The target was a DinB family protein from Fodinibius roseus.

Target sequence: MDTGKILVQQNITFLEQGETMVRDIGSDYYARLSIAESLGTIGSHYRHILDMYRCFLKGIGQGMIRYDQRDRDKNIENSAQAAIEESNRLISGLKETATLTNPEDPIKVQRTLRGNETVHLITSVGRELDVLTSHTVHHYAIIALILNSHGIECRQDFGVAPSTLEYRNDDKT

Starting binder sequence: MALPFERNEETAEELRREHEALFRYLGLEDDPEARRGMDALVRYARQEIDAETAYEQTPGFADL

Folding the sequences together gives this model.
């Protein structure tokens, strides 16, 4: 079993869930304000997820991941079509990562701690793929609350971690 | 209002597990705002609170 390919595929599956959600809700709801404005929009959370994946992929090429250097592209945040296009670009990049790296490969992460200090941490490609999944679980849960506030149904399995989906498939016999 | 993801114990446990892993990674294990937000999402998934209550108990995160 190739752990690195499994970890990459799990992240691809999560981005596919997000792309499907964005297609389903369309431009009318993607940038619509929630009832609790402090939660932001679906677009702000989805753009944040995409920014994390983009920082990861750029970091693989550079030897250091800088999640604190997000572009915060307003077009991706406000346009469902731009978000879909970026999702596909990132999925393609993740497929390439699966062919070029192993999960045990070391890599550095630059982080800004609370209080503005910058540190460099030694981590692995596989650990960062797990972090991206956990980060996406968090934001998908928030998006689910925003969708509920708009009265919109999405697919039943939206926001379900890929490992949980695999368990459900194993129950089928 | 329709719910966009399953609300059950499996989802609640997954939310807790993934958030605790994320908090360890970010150094937020003891951050009260982060933990309050996680607790709201977990309770929502367990059907202990509705979506509107979860909104009120899930404070906005800084700087997306």
């Amino acid at each position: 079993m190739d752990t690195g390919k499994i970890l990459v595929q799990q992240n691809i599956t999560f981005l596919e869930q997000g792309e499907t959600m964005v297609r389903d809700i369309g431009s009318d709801y993607y940038a619509r304000l929630s009832i609790a404005e402090s939660l932001g929009t679906i677009g702000s959370h989805y753009r944040h997820i995409l920014d994390m994946y983009r920082c990861f992929l750029k970091g693989i090429g550079q030897g250091m991941i800088r999640y604190d250097q997000r572009d915060r592209d307003k077009n991706i945040e406000n346009s469902a079509q731009a978000a879909i296009e970026e999702s596909n670009r990132l999925i393609s990049g993740l497929k390439e990562t699966a062919t070029l790296t192993n999960p045990e490969d070391p890599i550095k992460v630059q982080r800004t701690l609370r209080g503005n200090e910058t540190v460099h941490l030694i981590t692995s490609v596989g650990r960062e793929l797990d972090v991206l999944t956990s980060h996406t679980v968090h934001h998908y849960a928030i998006i689910a609350l925003i969708l509920n506030s708009h009265g919109i149904e999405c697919r039943q399995d939206f926001g379900v971690a890929p490992s949980t989906l695999e368990y459900r498939n194993d129950d089928k016999t | 209002m329709a719910l966009p993801f399953e609300r059950n114990e499996e989802t609640a446990e997954e939310l807790r597990r993934e958030h605790e892993a994320l908090f360890r990674y970010l150094g937020l294990e003891d951050d009260p705002e982060a933990r309050r937000g996680m607790d709201a999402l977990v309770r929502y998934a367990r059907q202990e609170i509705d979506a509107e209550t979860a909104y009120e108990q899930t404070p906005g995160f800084a700087d997306l």

Every structure and binding effect described here was computed, not measured.

## Design 1

The first edits were E18I, L26Q and T58L. Binder E18 had hydrogen-bonded to target S134, L26 had grazed target R111, and T58 had rested on target L39. The prediction was a worse binder, so the start remained the best design so far. I18 still touched target S134 and V137, but its side chain could not hydrogen-bond, a plausible cost. The salt bridge from binder D31 to target R114 also disappeared.

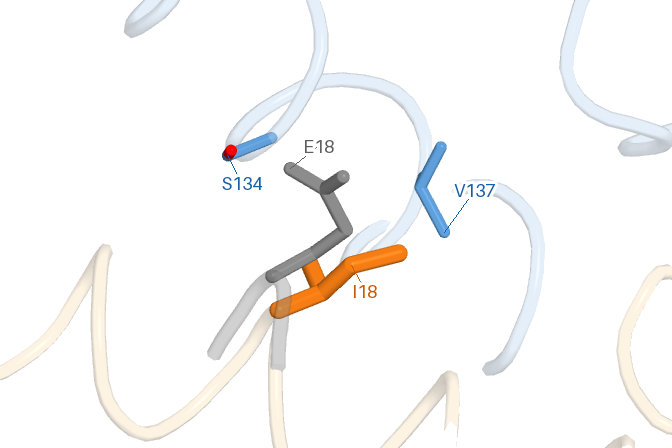
E18I beside target S134 and V137, with the old side chain gray, the new one orange and target residues blue. In every panel, a dashed line is a polar contact in that particular model; only those that persist from model to model count as bonds in the text.

## Design 2

H19Y, L22Y, Y25E and Y55R replaced residues that had touched, respectively, target H138, H135, E128 and L145, among others. Given these edits, the binder would likely bind far worse, and they were dropped. No reliable binding position emerged, so contacts could not identify the cause.

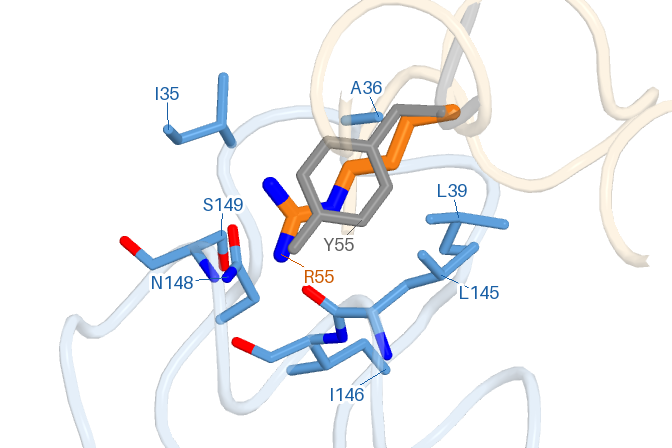
Y55R, overlaid on the earlier pose, near target L39, L145 and I146.

## Design 3

This design combined E6D, E18K and Y55R. Binder E6 had paired with target R168, E18 had bonded to target S134, and Y55 had covered target L39, L145 and I146. Per the model, binding moved sharply downward, and the start was retained. The binder could not be placed with confidence. As in design 2, arginine may have suited that nonpolar patch poorly, though it was never tested alone.

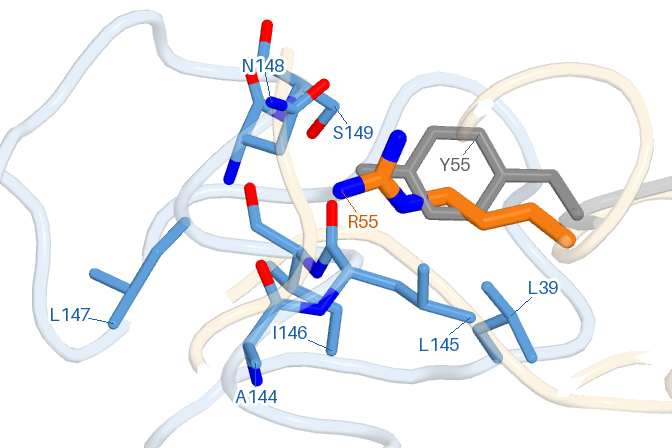
Y55R, overlaid on the earlier pose, among target L39, L145 and S149.

## Design 4

Next came P4M, E14S and L41Y. Binder P4 had touched target A144, E14 had bonded to target A161 and T164, and L41 had sat against target A141, I142 and L145. Predicted binding deteriorated greatly versus the start, which stayed in place. Y41 also reached target H138, the binder shifted, and its D63 lost target R70 and R72. The larger ring may have displaced the binder.

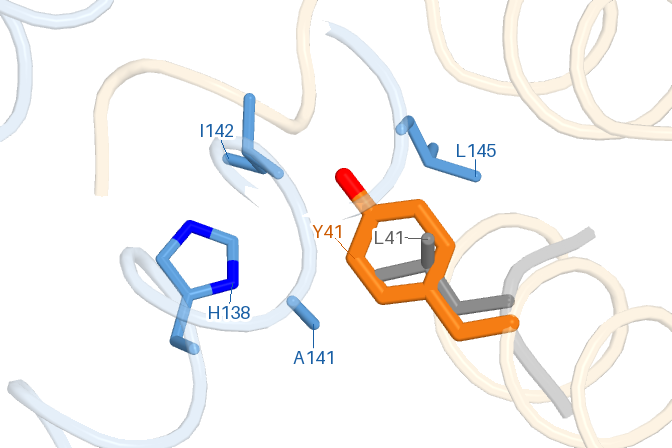
L41Y with target H138, A141, I142 and L145.

## Design 5

P4A, E6A and D63A trimmed loop residues. Binder P4 had touched target A144, while E6 and D63 had formed salt bridges with target R168 and R72. The result was a better binder by prediction, and it became the best design so far. In a shifted pose, binder A4 made a backbone hydrogen bond with target Q156, and F61 made one with target H138. Unlike proline, alanine has a backbone NH to donate, which may have helped. The salt bridges appeared dispensable.

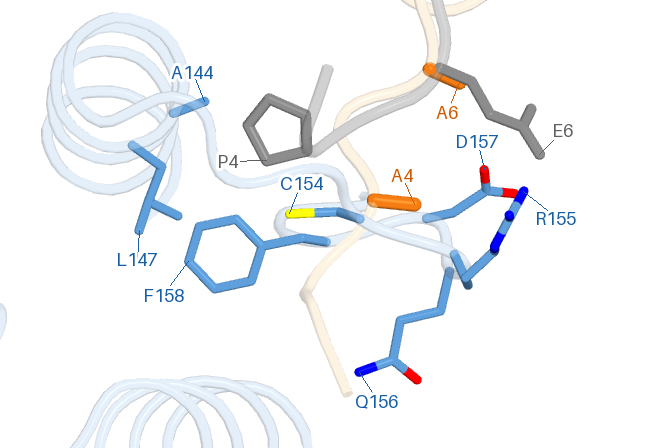
P4A and E6A near target A144, C154 and Q156.

## Design 6

Design 5 received L15M, Y55V and A62W. Binder L15 had brushed target V137 and A141, Y55 had lain on target A36 and L39, and A62 on target I142. With these edits it was expected to bind worse, so they were discarded. W62 added contact with target L39, but binder F61 and L64 lost backbone bonds to target H138 and H135. Tryptophan's bulk perhaps unsettled the binder's tail.

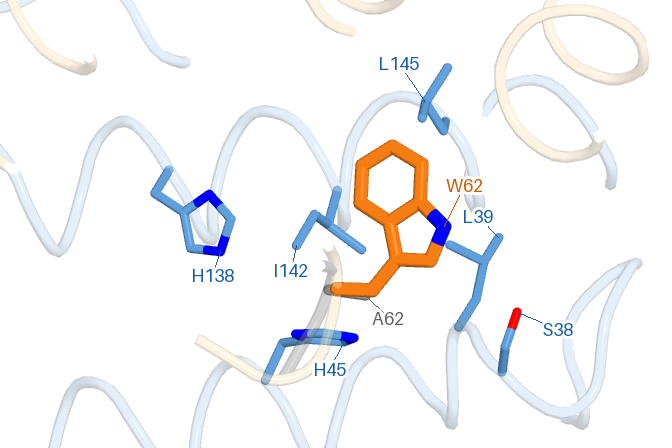
A62W beside target L39, H138 and I142.

## Design 7

The edits were A2P, E14F, H19F and Y55A. Binder A2 had grazed target R155, E14 and H19 had hydrogen-bonded to target A161 and H138, and Y55 had touched target A36 and L39. Modelled binding moved downward relative to design 5, which was kept. F14 and F19 both met target V137. F19 also lay against target H138 but could not replace histidine's hydrogen bond, one possible reason for the decline.

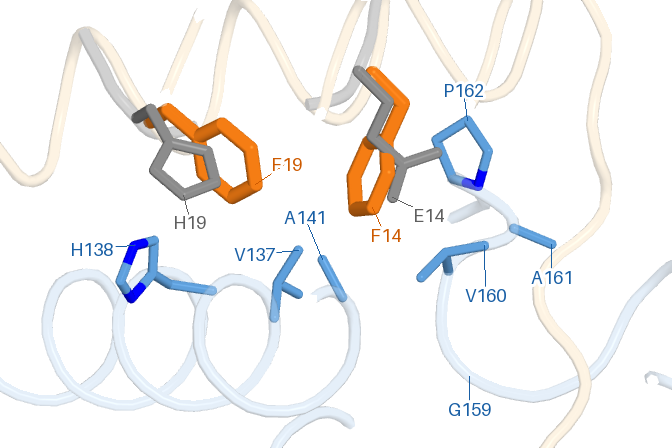
E14F and H19F near target V137, H138 and A161.

## Design 8

A2M, L41Y, Y55W and F61Q came together. Binder A2 had been near target R155, L41 and F61 had both touched target I142, and Y55 had met target L39. Computed binding deteriorated severely, leaving design 5 ahead. The model found no dependable pose. L41Y had now accompanied two large losses, suggesting limited room at that position.

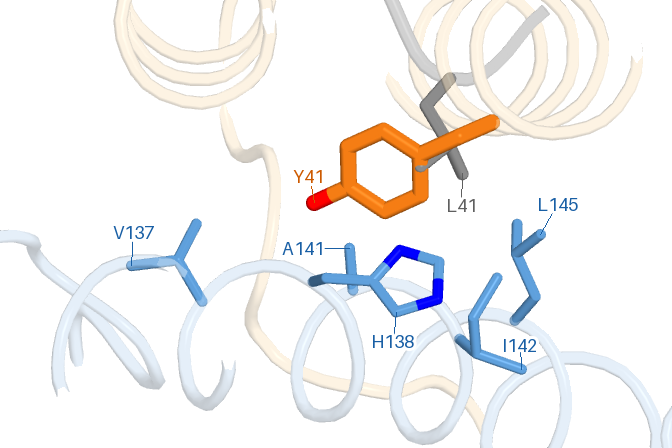
L41Y, overlaid on the earlier pose, against target A141, I142 and L145.

## Design 9

A4V, L28Q and A63L all fell in loops. Binder A4 had bonded to the backbone of target Q156, L28 had skimmed target R114, and A63 had skimmed target H48 and H139. The change was predicted to be roughly neutral and was not adopted. L63 gained backbone bonds to target H135, H138 and H139, whereas V4 and Q28 held no lasting contact. Gains and losses may have cancelled.

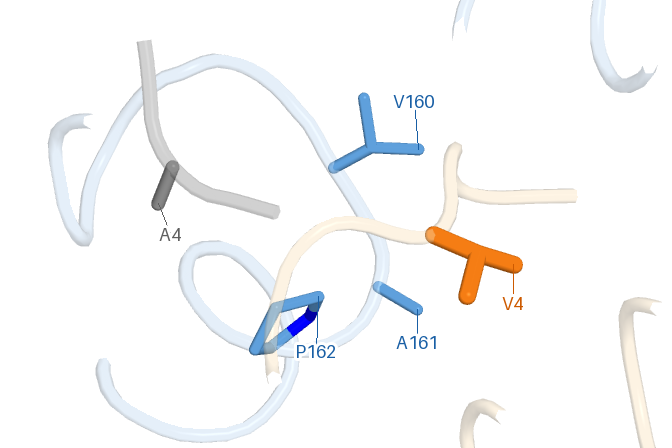
A4V near target V160, A161 and P162, with the old binder overlaid on the new pose.

## Design 10

This design carried E14W, Y25R, D31Y and F61L. The old residues had bonded, respectively, to target A161, E128, R114 and H138. Given these edits, the binder was expected to bind far worse than design 5, which remained the best design so far. Its placement was uncertain, and with several polar contacts at stake, no single edit could be blamed.

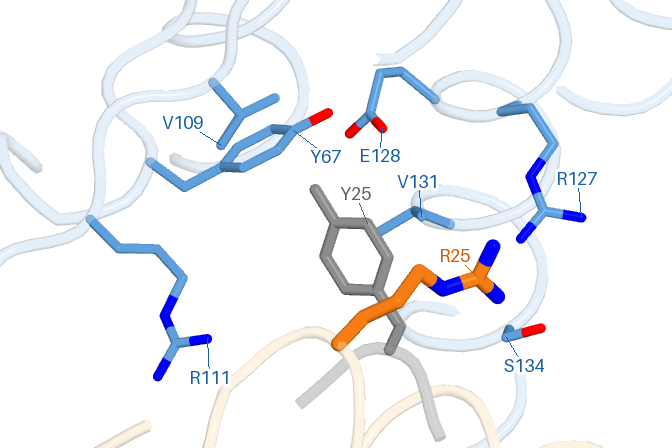
Y25R with target R111, R127, E128 and V131.

## Design 11

Here the edits were L3I, A4P, Y25E and P59R. Binder L3 and A4 had bonded to the target backbone at C154 and Q156, Y25 had hydrogen-bonded to target E128, and P59 had grazed target S38. Per the model, binding moved downward, so design 5 stood. E25 formed a salt bridge with target R127 but sat close to the equally negative target E128. Repulsion could have contributed, as could the lost backbone bonds at binder positions 3 and 4.

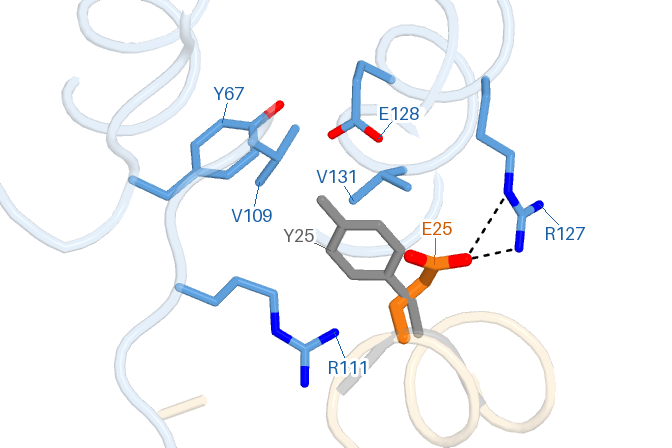
Y25E beside target R127, E128 and V131.

## Design 12

A2Y, L3V, L22S and A51M followed. Binder A2 and L3 had lain by target R155 and C154, L22 against target H135 and H138, and A51 against target N148. Predicted binding deteriorated steeply versus design 5, and the edits were set aside. No trustworthy pose was available to explain this, although small, polar serine would probably cover the target histidines less well than leucine.

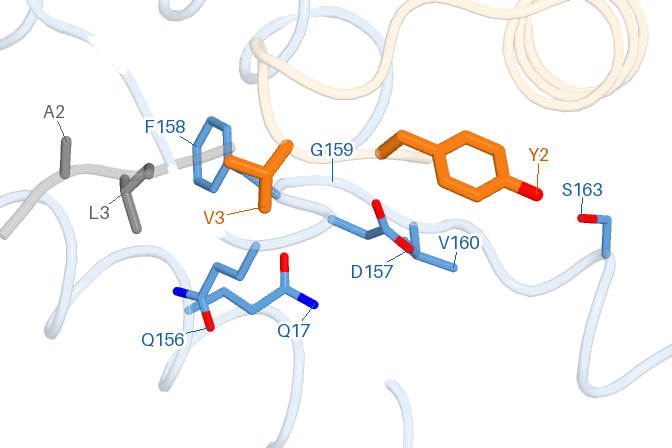
L3V and A2Y, overlaid on the earlier pose, near target Q156, F158 and V160.

## Design 13

The edits were E14F, Y55A, P59E and A63D. Binder E14 had touched target V160 and A161, Y55 had rested on target A36 and L39, and P59 and A63 had brushed target S38 and H48, respectively. The model indicated a better binder, which replaced design 5 as the best design so far.

The pose shifted. F14 lay against target V137, V160 and L165, nonpolar partners suited to an aromatic ring, while A55 still reached target L39. E59 hydrogen-bonded to target S38 and D63 to target H48. Since E14F and Y55A had also appeared in design 7, the difference may have come from these new bonds or from keeping binder H19.

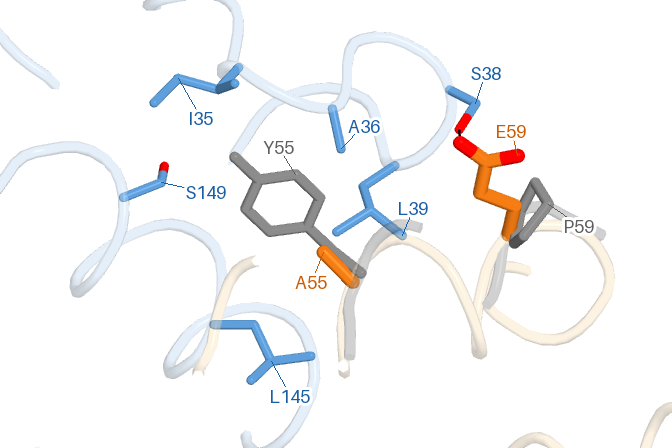
Y55A and P59E with target A36, S38 and L39.

## Design 14

Design 13 received A2S, A4P and T11N. Binder A2 had grazed target D24 and R155, A4 had touched target C154, and T11 had lacked a steady partner. With these edits it was expected to bind about as well, and they were not carried forward. All three new residues made only glancing contacts, which probably explained the lack of effect.

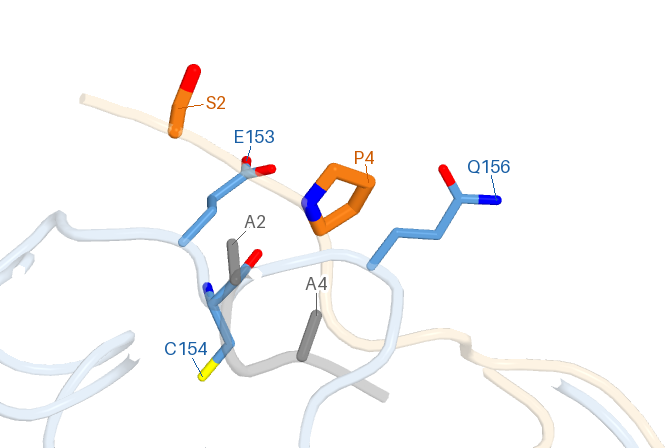
A4P and A2S near target E153, C154 and Q156, with the old binder overlaid on the new pose.

## Design 15

L3P, F14L, E18T and Y44L were combined. Binder L3 had touched target Y140 and F158, F14 had covered target V137, E18 had bonded to target S134 and R168, and Y44 had met target L145. Computed binding moved downward relative to design 13, which was retained. P3, L14 and L44 scarcely reached the target, and T18 made neither of glutamate's polar contacts. The smaller side chains apparently fell short of their partners.

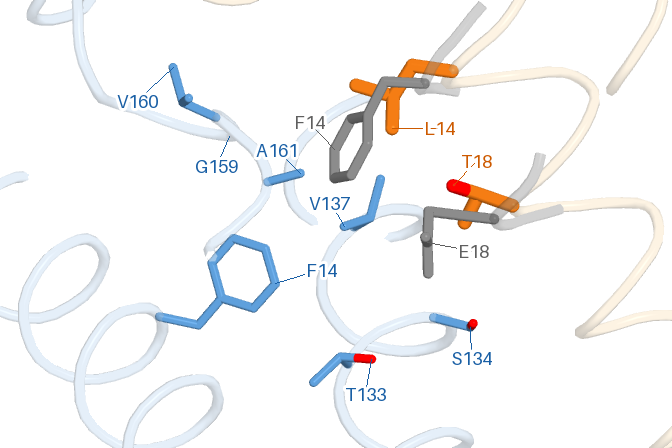
E18T and F14L near target S134, V137 and V160.

## Design 16

This design introduced A4E, L22M and Y44H. Binder A4 had touched target C154, L22 had lain against target S134, H135 and H138, and Y44 against target L145. Predicted binding deteriorated greatly, so design 13 stayed. The binder took a different pose, with E4 paired to target R168. M22 and H44 kept their predecessors' partners, so the contacts did not explain so large a loss.

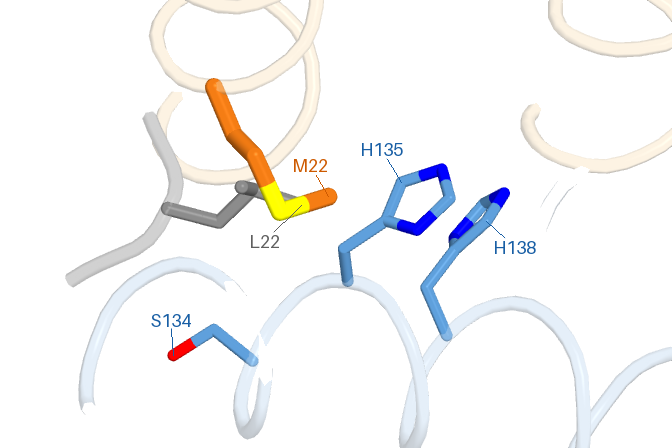
L22M against target S134, H135 and H138.

## Design 17

The edits were A4E, L22R, T58L and D63A. Binder A4 had touched target C154, L22 had covered target H135 and H138, T58 had brushed target L39, and D63 had bonded to target H48. The prediction was a far worse binder than design 13, and the edits were dropped. E4 gained backbone bonds along target C154 to Q156, but R22 no longer met target H138, and A63 lost the bond to target H48. Replacing binder L22 was a likely cause, since every design that did so fared far worse.

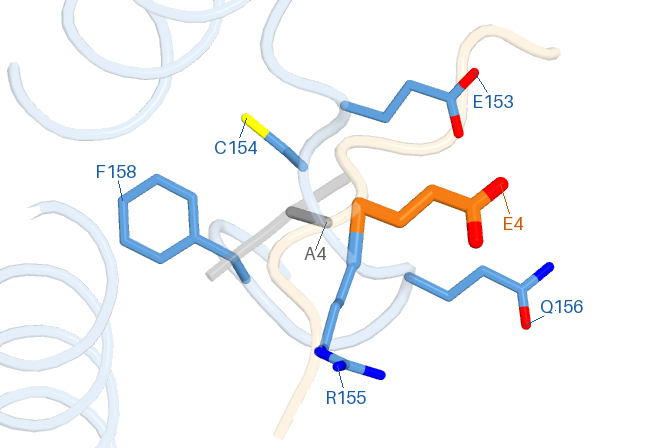
A4E alongside target C154, R155 and Q156.

## Design 18

L3G, A4L, A34M and T58I came next. Binder L3 had touched target M21, Y140 and F158, A4 had met target C154, A34 had lacked a steady partner, and T58 had grazed target L39. Given these edits, the binder was expected to bind better than design 13, and they were kept.

In a shifted pose, G3 and L4 bonded to the target backbone at Q156 and F158, and L4 nestled against target Y140, A141 and G159. I58 rested on target L39, while M34 found no lasting contact. Flexible glycine may have let the neighbouring leucine settle in, though no edit was isolated.

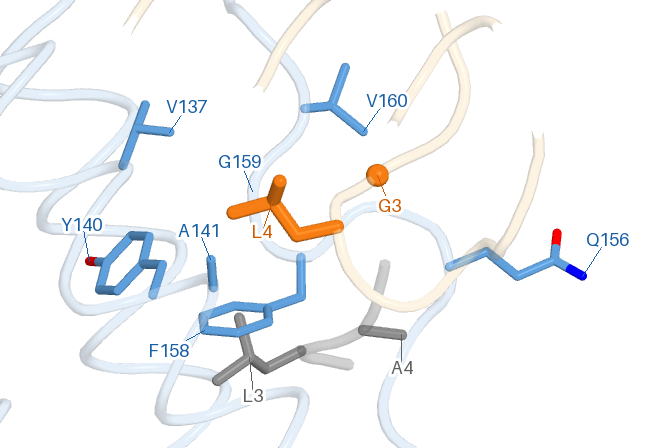
A4L and L3G near target Y140, Q156 and F158, with the old binder overlaid on the new pose.

## What the predictions favored

Design 18 was the overall best, with far better predicted binding than the start. It accumulated the edits of designs 5, 13 and 18, amounting to L3G, P4L, E6A, E14F, A34M, Y55A, T58I and P59E, with D63 restored.

Final binder sequence: MAGLFARNEETAEFLRREHEALFRYLGLEDDPEMRRGMDALVRYARQEIDAETAAEQIEGFADL

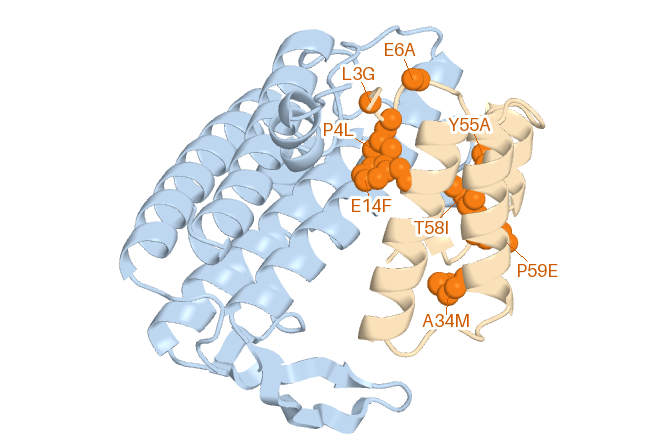
The final complex, with the target pale blue, the binder pale orange and side chains that differ from the start as orange spheres.

Because edits always came in groups, the preferences at single positions remained inferences. The predictions favored keeping the core of the binder's first helix: E18 hydrogen-bonding to target S134, H19 to target H138, leucine at 22 against target H135, and tyrosine at 25 both covering target V131 and bonding to target E128. Binder D31 supplied a negative charge for target R114.

Around that core, they favored an N-terminal loop able to pair with the target backbone at Q156 and F158, with nonpolar binder L4 on target Y140, F14 on target V137, and A55 and I58 on target L39. The binder's tail, including aromatic F61, offered backbone bonds to target H135 and H138.

Lower predicted binding accompanied every replacement of binder E18, H19, L22, Y25, Y44 or F61. Other choices to avoid were glutamate at binder position 4, tyrosine at 41, arginine at 55, and tryptophan at 55 or 62.